# Antibody Fv substitutions against a PIN domain nuclease

The target is a PIN domain nuclease from a Pseudomonadota toxin-antitoxin system.

Target sequence: MSEVLLDTCAVIWTGGGSEISDAARDRLNEARLGGERTHVSPFTAWELGILVSRGRLRLTRAPADWFEDYVARGEMSLAPLSARILAESSQLPGEPPGDPADRVIIATARSENLTIVTRDRLILRYAAEGHVRAMAC

Starting Fv, numbered sequentially along each chain: VH: QVQLVQSGAEVKKPGASVKVSCKAFGYTFTGHGIHWVRQAPGQGLEWVGWINPKYGNTRYAQKFQGRVTMTRDTSISTAYMELSRLRSDDTAVYYCARVLPGPSVVFASWGQGTMVTVSS VL: DIQMTQSPSSVSASVGDRVTIACQASQYVITFLNWYQQRPGKAPQLLIYKASNLQSGVPSRFSGSGSGTDFTLTINSLQPEDFATYYCQQYAYPSLTFGGGTKLEIK

Computed backbone of the complex, before any changes:
């Protein structure tokens, strides 16, 4: 069972106190008991900021502060965000999602051998092609 | 009382493999991650990798990827680190360390260390 | 991998002195930084976790501070048993890294 990576939607849902599925919660709790860490991408901080600037998301504080507080409270692990990962996001095999943020999350998960926790149907469909691991939340 | 007891010192030739054991006492073995950290003589600490003792999944430092294998036997509460294709610069003390329960990576308990010497 | 740079690499001090050891991360690590003490011939021992929290049994003369990329270990009123090597360690990223160490010597 590989370690997990939360996509931006999963971060927003869990950070806002919303319930996630029983399966996702059980998976995250089991990982924590085994000493595994839940990963988040620094790219999620960028996505949060864009959503706020577009009026699509309201946060209780500035996006950087909100993200850092979220990571600190959950004791999350920060997945690397390298030039190599960013470049690979444009070269994904099969039929990846078109959205740049989805591509960066997928490339991160592939590079770091992580399972994406997401509600994004496009990411889940791409995972079904076998090019990345994902589970619904 | 938490204790990690490691296997004894090893002397190896270049190209050989070494397998170090780490036996855990005084806690639930499967509830805590086991990390391996090495220290070359007169040098600092270097993380080698980690194993989840419950499920056996691992993560290795990039430097060791392809040469290190971490395993465990839950029936005897023992973790293992095997390093292959040894070189003289693998000469070091190898420690196992236990993390606290939960998501933090804090090495609260350490084994006594196992000296591995690689010489021609 | 993230580089962790400790300074100074060594320091000479007397019993009773105050010593400050710095650790700088090449990327921000929030507060996910630990400090260890290693006496000669012994395994490292945890002193400080999550930048500023004293491990149980560690004397209050040790303190940690910092966040982001810059962290400090302070030892007030050095005791003879404090002459050792000190390491910082980050766990903000999946690959863990240690600082190069600071050797604290008696003068």
């Amino acid at each position: 069972m590989s370690e997990v990576l939360l996509d931006t939607c999963a971060v927003i849902w869990t950070g806002g106190g919303s319930e996630i599925s029983d399966a996702a919660r059980d998976r995250l709790n089991e990982a924590r008991l085994g000493g595994e860490r839940t990963h988040v991408s620094p790219f999620t901080a960028w996505e949060l900021g864009i959503l706020v600037s577009r009026g699509r998301l309201r946060l209780t504080r500035a996006p950087a502060d909100w993200f850092e507080d979220y990571v600190a409270r959950g004791e999350m692990s920060l997945a690397p965000l390298s030039a190599r990962i960013l470049a690979e996001s444009s070269q994904l095999p099969g039929e990846p999602p078109g959205d740049p943020a989805d591509r960066v999350i997928i490339a991160t998960a592939r590079s770091e051998n992580l399972t994406i926790v997401t509600r994004d149907r496009l990411i889940l469909r791409y995972a079904a092609e076998g090019h990345v691991r994902a589970m619904a939340c | 009382q938490v204790q990690l007891v490691q296997s004894g010192a090893e002397v190896k030739k270049p190209g050989a493999s070494v397998k170090v054991s780490c036996k855990a006492f005084g806690y639930t073995f499967t509830g805590h991650g086991i990390h391996w950290v090495r220290q070359a003589p007169g040098q600092g600490l270097e993380w080698v990798g980690w194993i989840n003792p419950k499920y056996g999944n691992t993560r290795y430092a990039q430097k060791f990827q392809g040469r290190v294998t971490m395993t465990r036997d839950t029936s005897i509460s023992t973790a293992y680190m095997e390093l292959s294709r040894l070189r003289s610069d693998d000469t070091a003390v190898y420690y196992c360390a236990r993390v606290l329960p939960g998501p933090s990576v804090v090495f609260a308990s350490w084994g006594q260390g196992t000296m591995v010497t690689v010489s021609s | 991998d993230i580089q962790m740079t400790q300074s100074p690499s060594s320091v000479s001090a007397s019993v009773g002195d105050r010593v400050t050891i710095a650790c700088q991360a090449s990327q921000y690590v929030i507060t996910f930084l630990n400090w260890y003490q290693q006496r000669p011939g012994k395994a490292p021992q945890l002193l400080i976790y999550k930048a500023s929290n004293l491990q149980s049994g560690v004397p209050s003369r040790f303190s940690g501070s910092g966040s982001g990329t810059d962290f400090t270990l302070t030892i007030n009123s050095l005791q003879p048993e404090d002459f050792a090597t000190y390491y910082c360690q980050q766990y903000a990223y999946p690959s863990l890294t240690f600082g190069g160490g600071t050797k604290l010597e008696i003068k």

All structures and binding effects here are computed predictions, not measurements.

## 1. VL A92L

VL A92, in CDR-L3, shares a backbone hydrogen bond with target L78. Note re A92L: it improves predicted affinity and becomes the working design.

Leucine keeps that bond, packs against L78 and adds a hydrogen bond from its backbone to target S77. These gains probably outweigh the lost contact between VL P94 and target P80.

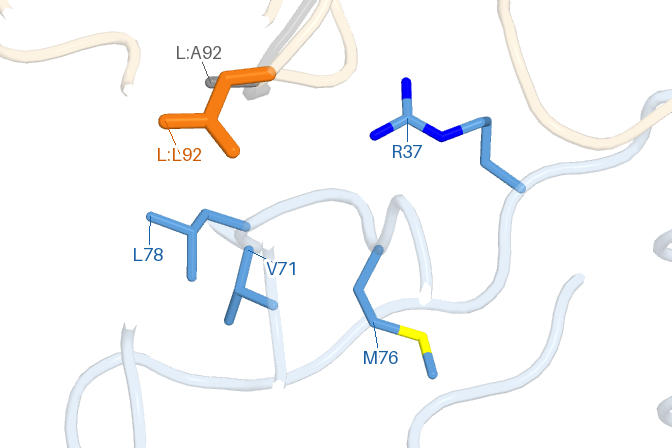
VL A92L, with the old side chain gray, the new one orange, and target R37, V71, M76 and L78 blue. Each close-up shows one of several predicted models, with close polar atoms joined by dashes; the discussion ignores those that don't recur across predictions.

## 2. VL F32W + Y93F + P94R

VL F32 rests on target V71, A72 and E75, VL Y93 on target L78, and VL P94 on target H39. Predicted call on this mutant: it greatly reduces binding. The working design stands.

No reliable pose emerges. Tryptophan or arginine may crowd the interface, but no substitution can be singled out.

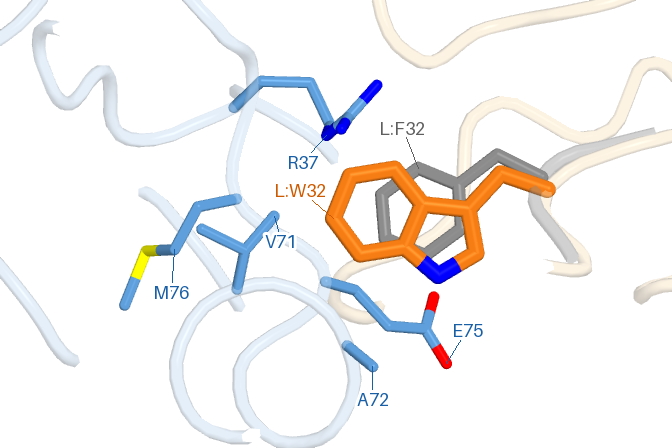
VL F32W, overlaid on the earlier pose, near target V71, A72 and E75.

## 3. VH H32Y + K54Y + S104Y

VH H32 grazes target G34, VH K54 forms a salt bridge with target E30, and VH S104 hydrogen-bonds to target E75. For this mutant, predicted affinity holds roughly steady, and it is not kept.

VH Y32 still only grazes G34, VH Y54 and Y55 pack against target L33, and VH Y104 lies against E75. New packing may offset the lost polar bonds.

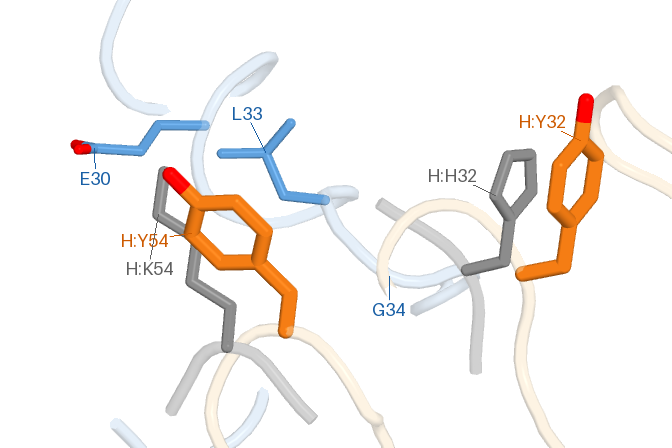
VH K54Y + H32Y beside target E30, L33 and G34.

## 4. VH R59K + S104P + VL Y91E

VH R59 pairs with target E3 and E112, VH S104 hydrogen-bonds to target E75, and VL Y91 holds target R37 through packing and a backbone bond. From what the model says, the trio likely diminishes binding sharply. It is dropped.

The pose is uncertain. Lysine may bridge two glutamates less well, proline may distort CDR-H3, and glutamate cannot supply aromatic packing.

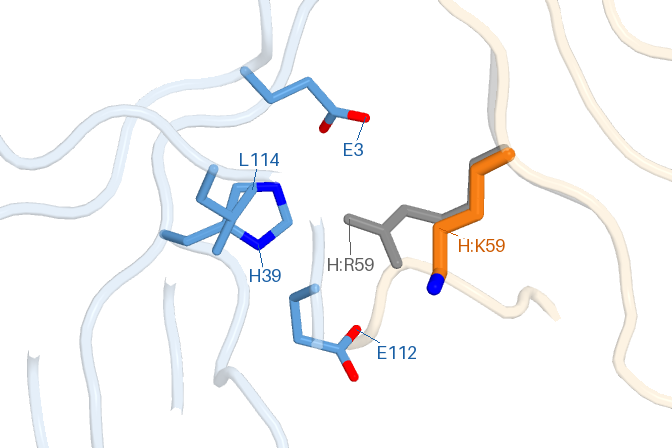
VH R59K, overlaid on the earlier pose, near target E3, H39, E112 and L114.

## 5. VH H32Y + VL F32L + L92A

VH H32 skims target G34, VL F32 covers target V71, A72 and E75, and VL L92 engages target S77 and L78. Note re this combination: it improves predicted affinity and becomes the working design, returning VL 92 to alanine.

VH Y32 touches only lightly, VL L32 packs on E75 alone, and VL A92 keeps just the L78 backbone bond. VL Y91 gains a hydrogen bond to E75, VL K50 trades its E75 salt bridge for a bond to the target A72 backbone, and VH G102 pairs backbones with target L33. The benefit may lie in this rearrangement.

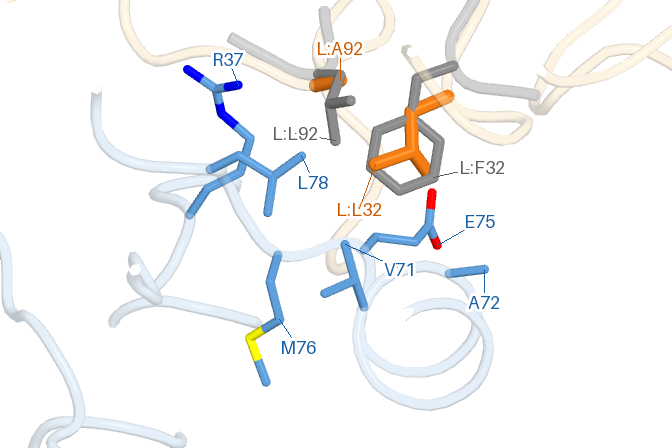
VL F32L + L92A near target V71, A72, E75 and L78.

## 6. VH S104M

VH S104, in CDR-H3, hydrogen-bonds to target E75. Predicted call on S104M: it reduces binding, so serine stays.

Methionine packs against E75 without the bond. VL K50 regains its salt bridge, but VH G102 loses its backbone link to target L33. Since mutant 3 tolerates tyrosine here, disturbance of the loop may matter more than the missing serine hydroxyl.

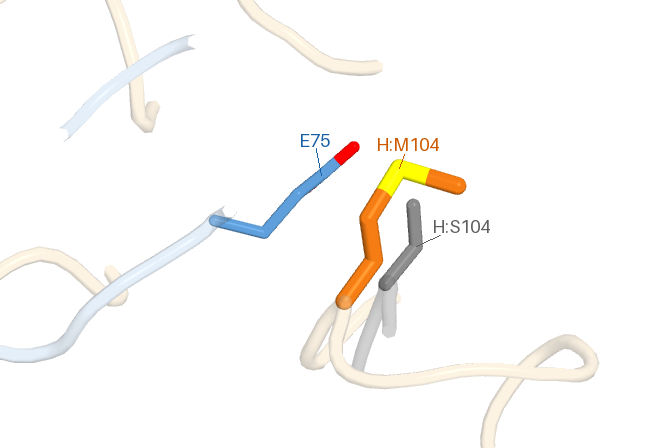
VH S104M beside target E75.

## 7. VH Y55S + P103R + VL A92I

VH Y55 contacts target M1 and hydrogen-bonds to target E30, VH P103 rests on target R32 and E75, and VL A92 pairs backbones with target L78. For this mutant, computed affinity declines, and the working design stands.

VH R103 gains a salt bridge to E75 and VL I92 packs on target V71 and L78. However, VH S55 merely brushes target E36, and VH S104 loses its E75 bond. The losses plausibly outweigh the gains.

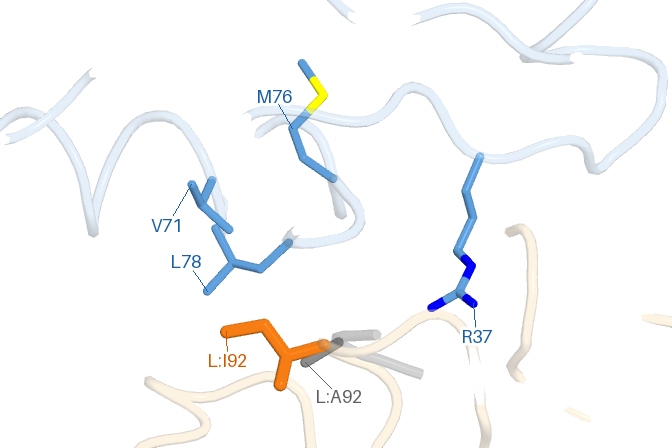
VL A92I among target R37, V71, M76 and L78.

## 8. VH N57V + G102W + P103H

VH N57 bonds to the backbone of target M1, VH G102 to that of target L33, and VH P103 lies against target R32 and E75. From what the model says, this set likely enhances binding greatly. It becomes the working design.

VH V57 packs on target M1 and S2. VH W102 covers R32 and L33 while its backbone bonds to both, and VH H103 hydrogen-bonds to the E75 side chain in place of VH S104. VH Y32 and V99 also settle against target L33 and G35, respectively. A broader grip on this helix end is a likely reason, though no substitution is tested alone.

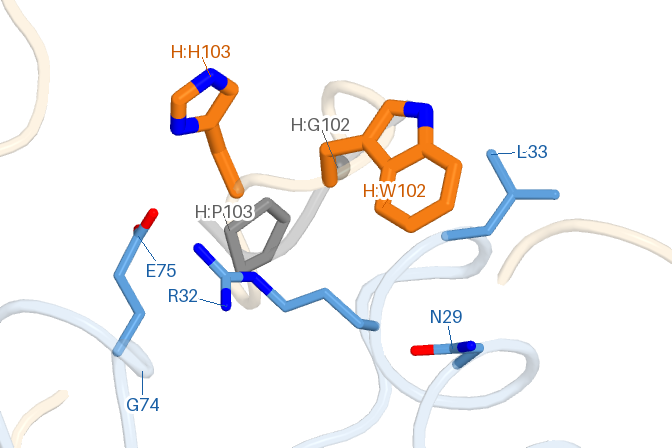
VH G102W + P103H near target R32, L33 and E75.

## 9. VH P101W + VL A92T + Y93Q

VH P101 just reaches target L33, while VL A92 and Y93 hold target L78 by a backbone bond and packing, respectively. Note re these substitutions: they severely weaken predicted affinity and are discarded.

The Fv cannot be placed with confidence. Losing proline's rigidity or the ring against L78 could each contribute.

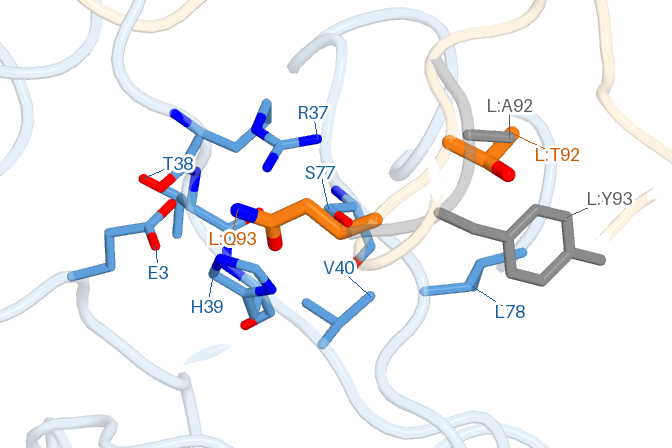
VL Y93Q + A92T, overlaid on the earlier pose, near target R37, H39, S77 and L78.

## 10. VH Y32F + R59S + VL I30P

VH Y32 rests on target L33, VH R59 bridges target E3 and E112 close to positively charged target R37, and VL I30 contacts target E68 and V71. Predicted call: binding is much reduced. The working design stays.

The pose shifts, VH S59 and VL P30 make no lasting contact, and VH F32 only brushes L33. Losing anchors on both chains probably costs more than relieving the repulsion returns.

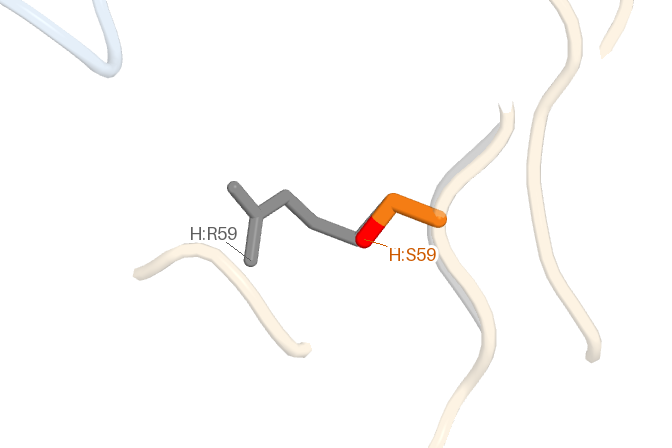
VH R59S, with the old binder overlaid on the new pose and no target residue close enough to draw.

## 11. VH H103N + S104Y + VL Y91H

All three original residues pack around target E75 and hydrogen-bond to it, VH S104 to its backbone. For this mutant, predicted affinity declines steeply, and it is set aside.

There is no dependable pose to inspect, but changing three partners together may dismantle the E75 network.

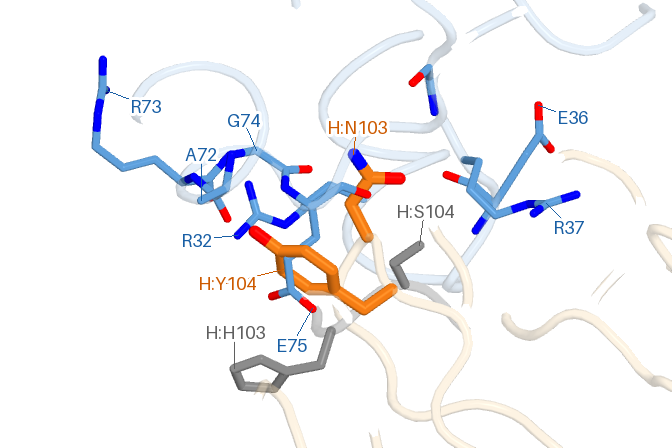
VH S104Y + H103N, overlaid on the earlier pose, near target R32, R37 and E75.

## 12. VH V99Y

VH V99, at the base of CDR-H3, sits against target G35. From what the model says, V99Y likely diminishes binding by a wide margin. Valine stays.

Tyrosine retains G35 and adds packing and a hydrogen bond with target R37, yet VH Y32 loses its packing on target L33 and VH V57 on target S2. The contacts do not clearly explain so large a drop; the ring may be too bulky here.

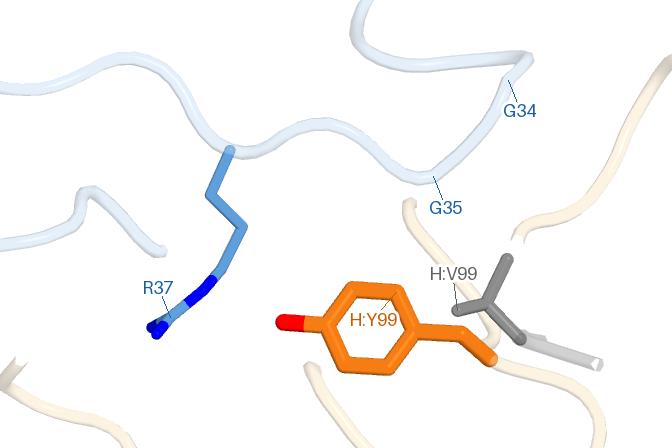
VH V99Y beside target G34, G35 and R37.

## 13. VH Y32Q + W50K + VL Y93W

VH Y32 lies on target L33, VH W50 on target E3 and E36, and VL Y93 on target L78. Note re this trio: it greatly weakens modelled affinity and is not kept.

VH Q32 and K50 hold no stable contact, and VL W93 meets target P80 instead. Lost aromatic packing is a plausible cause, with lysine forming no compensating salt bridge to the glutamates.

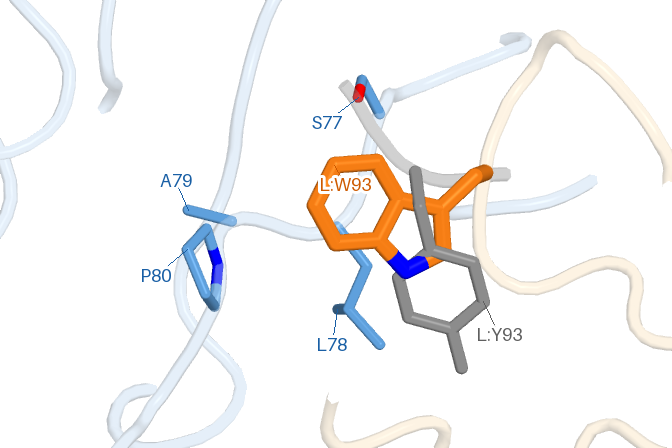
VL Y93W near target S77, L78, A79 and P80.

## 14. VH Y55H + VL L32Y + L96V

VH Y55 packs and hydrogen-bonds with target E30, VL L32 leans on target E75, and VL L96 grazes target R37. Predicted call: binding falls sharply, and the working design stands.

No trustworthy pose results. Histidine may fall short of E30, or tyrosine may crowd the residues around E75.

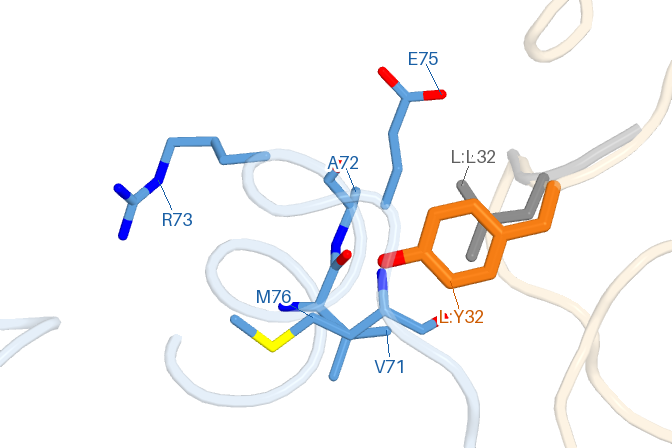
VL L32Y, overlaid on the earlier pose, near target V71, A72 and E75.

## 15. VH G33P

VH G33, in CDR-H1, shares a backbone hydrogen bond with target G34. For the G33P mutant, predicted affinity declines heavily, so glycine stays.

Proline packs against target G34 and G35 but loses the bond, probably because it lacks an amide hydrogen. VH W102 also loses its bonds to target R32, suggesting that the disturbance spreads.

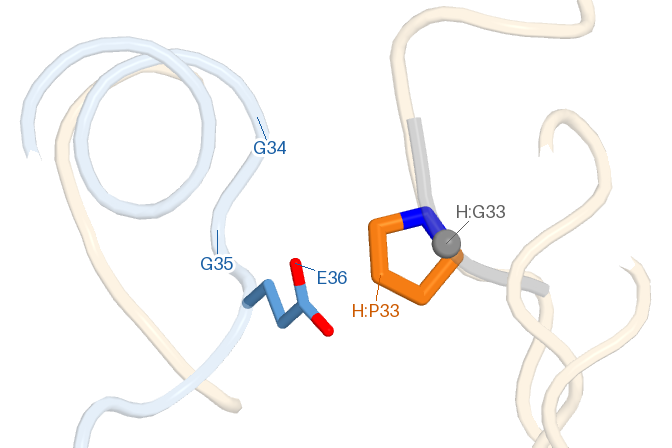
VH G33P beside target G34, G35 and E36.

## What the target wants

The best design is mutant 8, carrying VH H32Y + N57V + G102W + P103H + VL F32L. It is predicted to bind far better than the start, with a confidently modelled interface.

Final Fv: VH: QVQLVQSGAEVKKPGASVKVSCKAFGYTFTGYGIHWVRQAPGQGLEWVGWINPKYGVTRYAQKFQGRVTMTRDTSISTAYMELSRLRSDDTAVYYCARVLPWHSVVFASWGQGTMVTVSS VL: DIQMTQSPSSVSASVGDRVTIACQASQYVITLLNWYQQRPGKAPQLLIYKASNLQSGVPSRFSGSGSGTDFTLTINSLQPEDFATYYCQQYAYPSLTFGGGTKLEIK

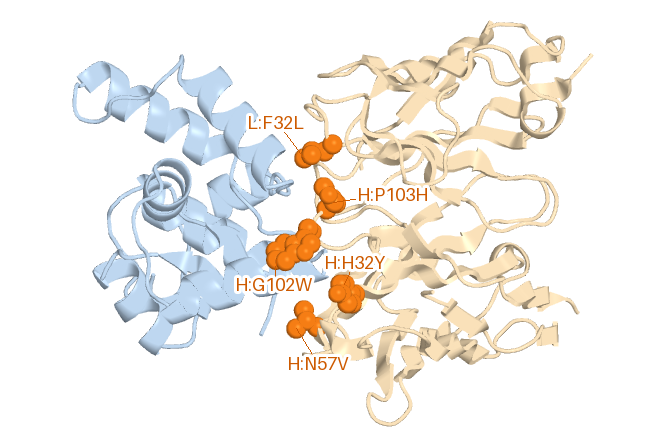
The final complex, with the target pale blue, the binder pale orange and side chains that differ from the start as orange spheres.

Along target R32 to G35, where a helix gives way to a loop, the predictions favor close backbone pairing flanked by aromatic packing. Single substitutions support glycine at VH 33 and compact valine at VH 99. Tryptophan at VH 102 and tyrosine at VH 32 have support only in combination, as does valine at VH 57 against the target's N terminus.

Around target E75, they favor hydrogen-bonding side chains at VH H103, VH S104 and VL Y91, with leucine at VL 32. Other acidic sites take arginine at VH 59 for target E3 and E112, tryptophan at VH 50 for target E3 and E36, and VH K54 and Y55 for target E30. VL I30 and Y93 supply nonpolar packing on target V71 and L78, while VL 92 pairs backbones with L78 as either alanine or leucine.

The predictions disfavor proline at VH 33, tyrosine at VH 99, methionine at VH 104, and combinations that strip several anchors at once. Added local contact is a poor guide when the grip on target R32 and L33 loosens.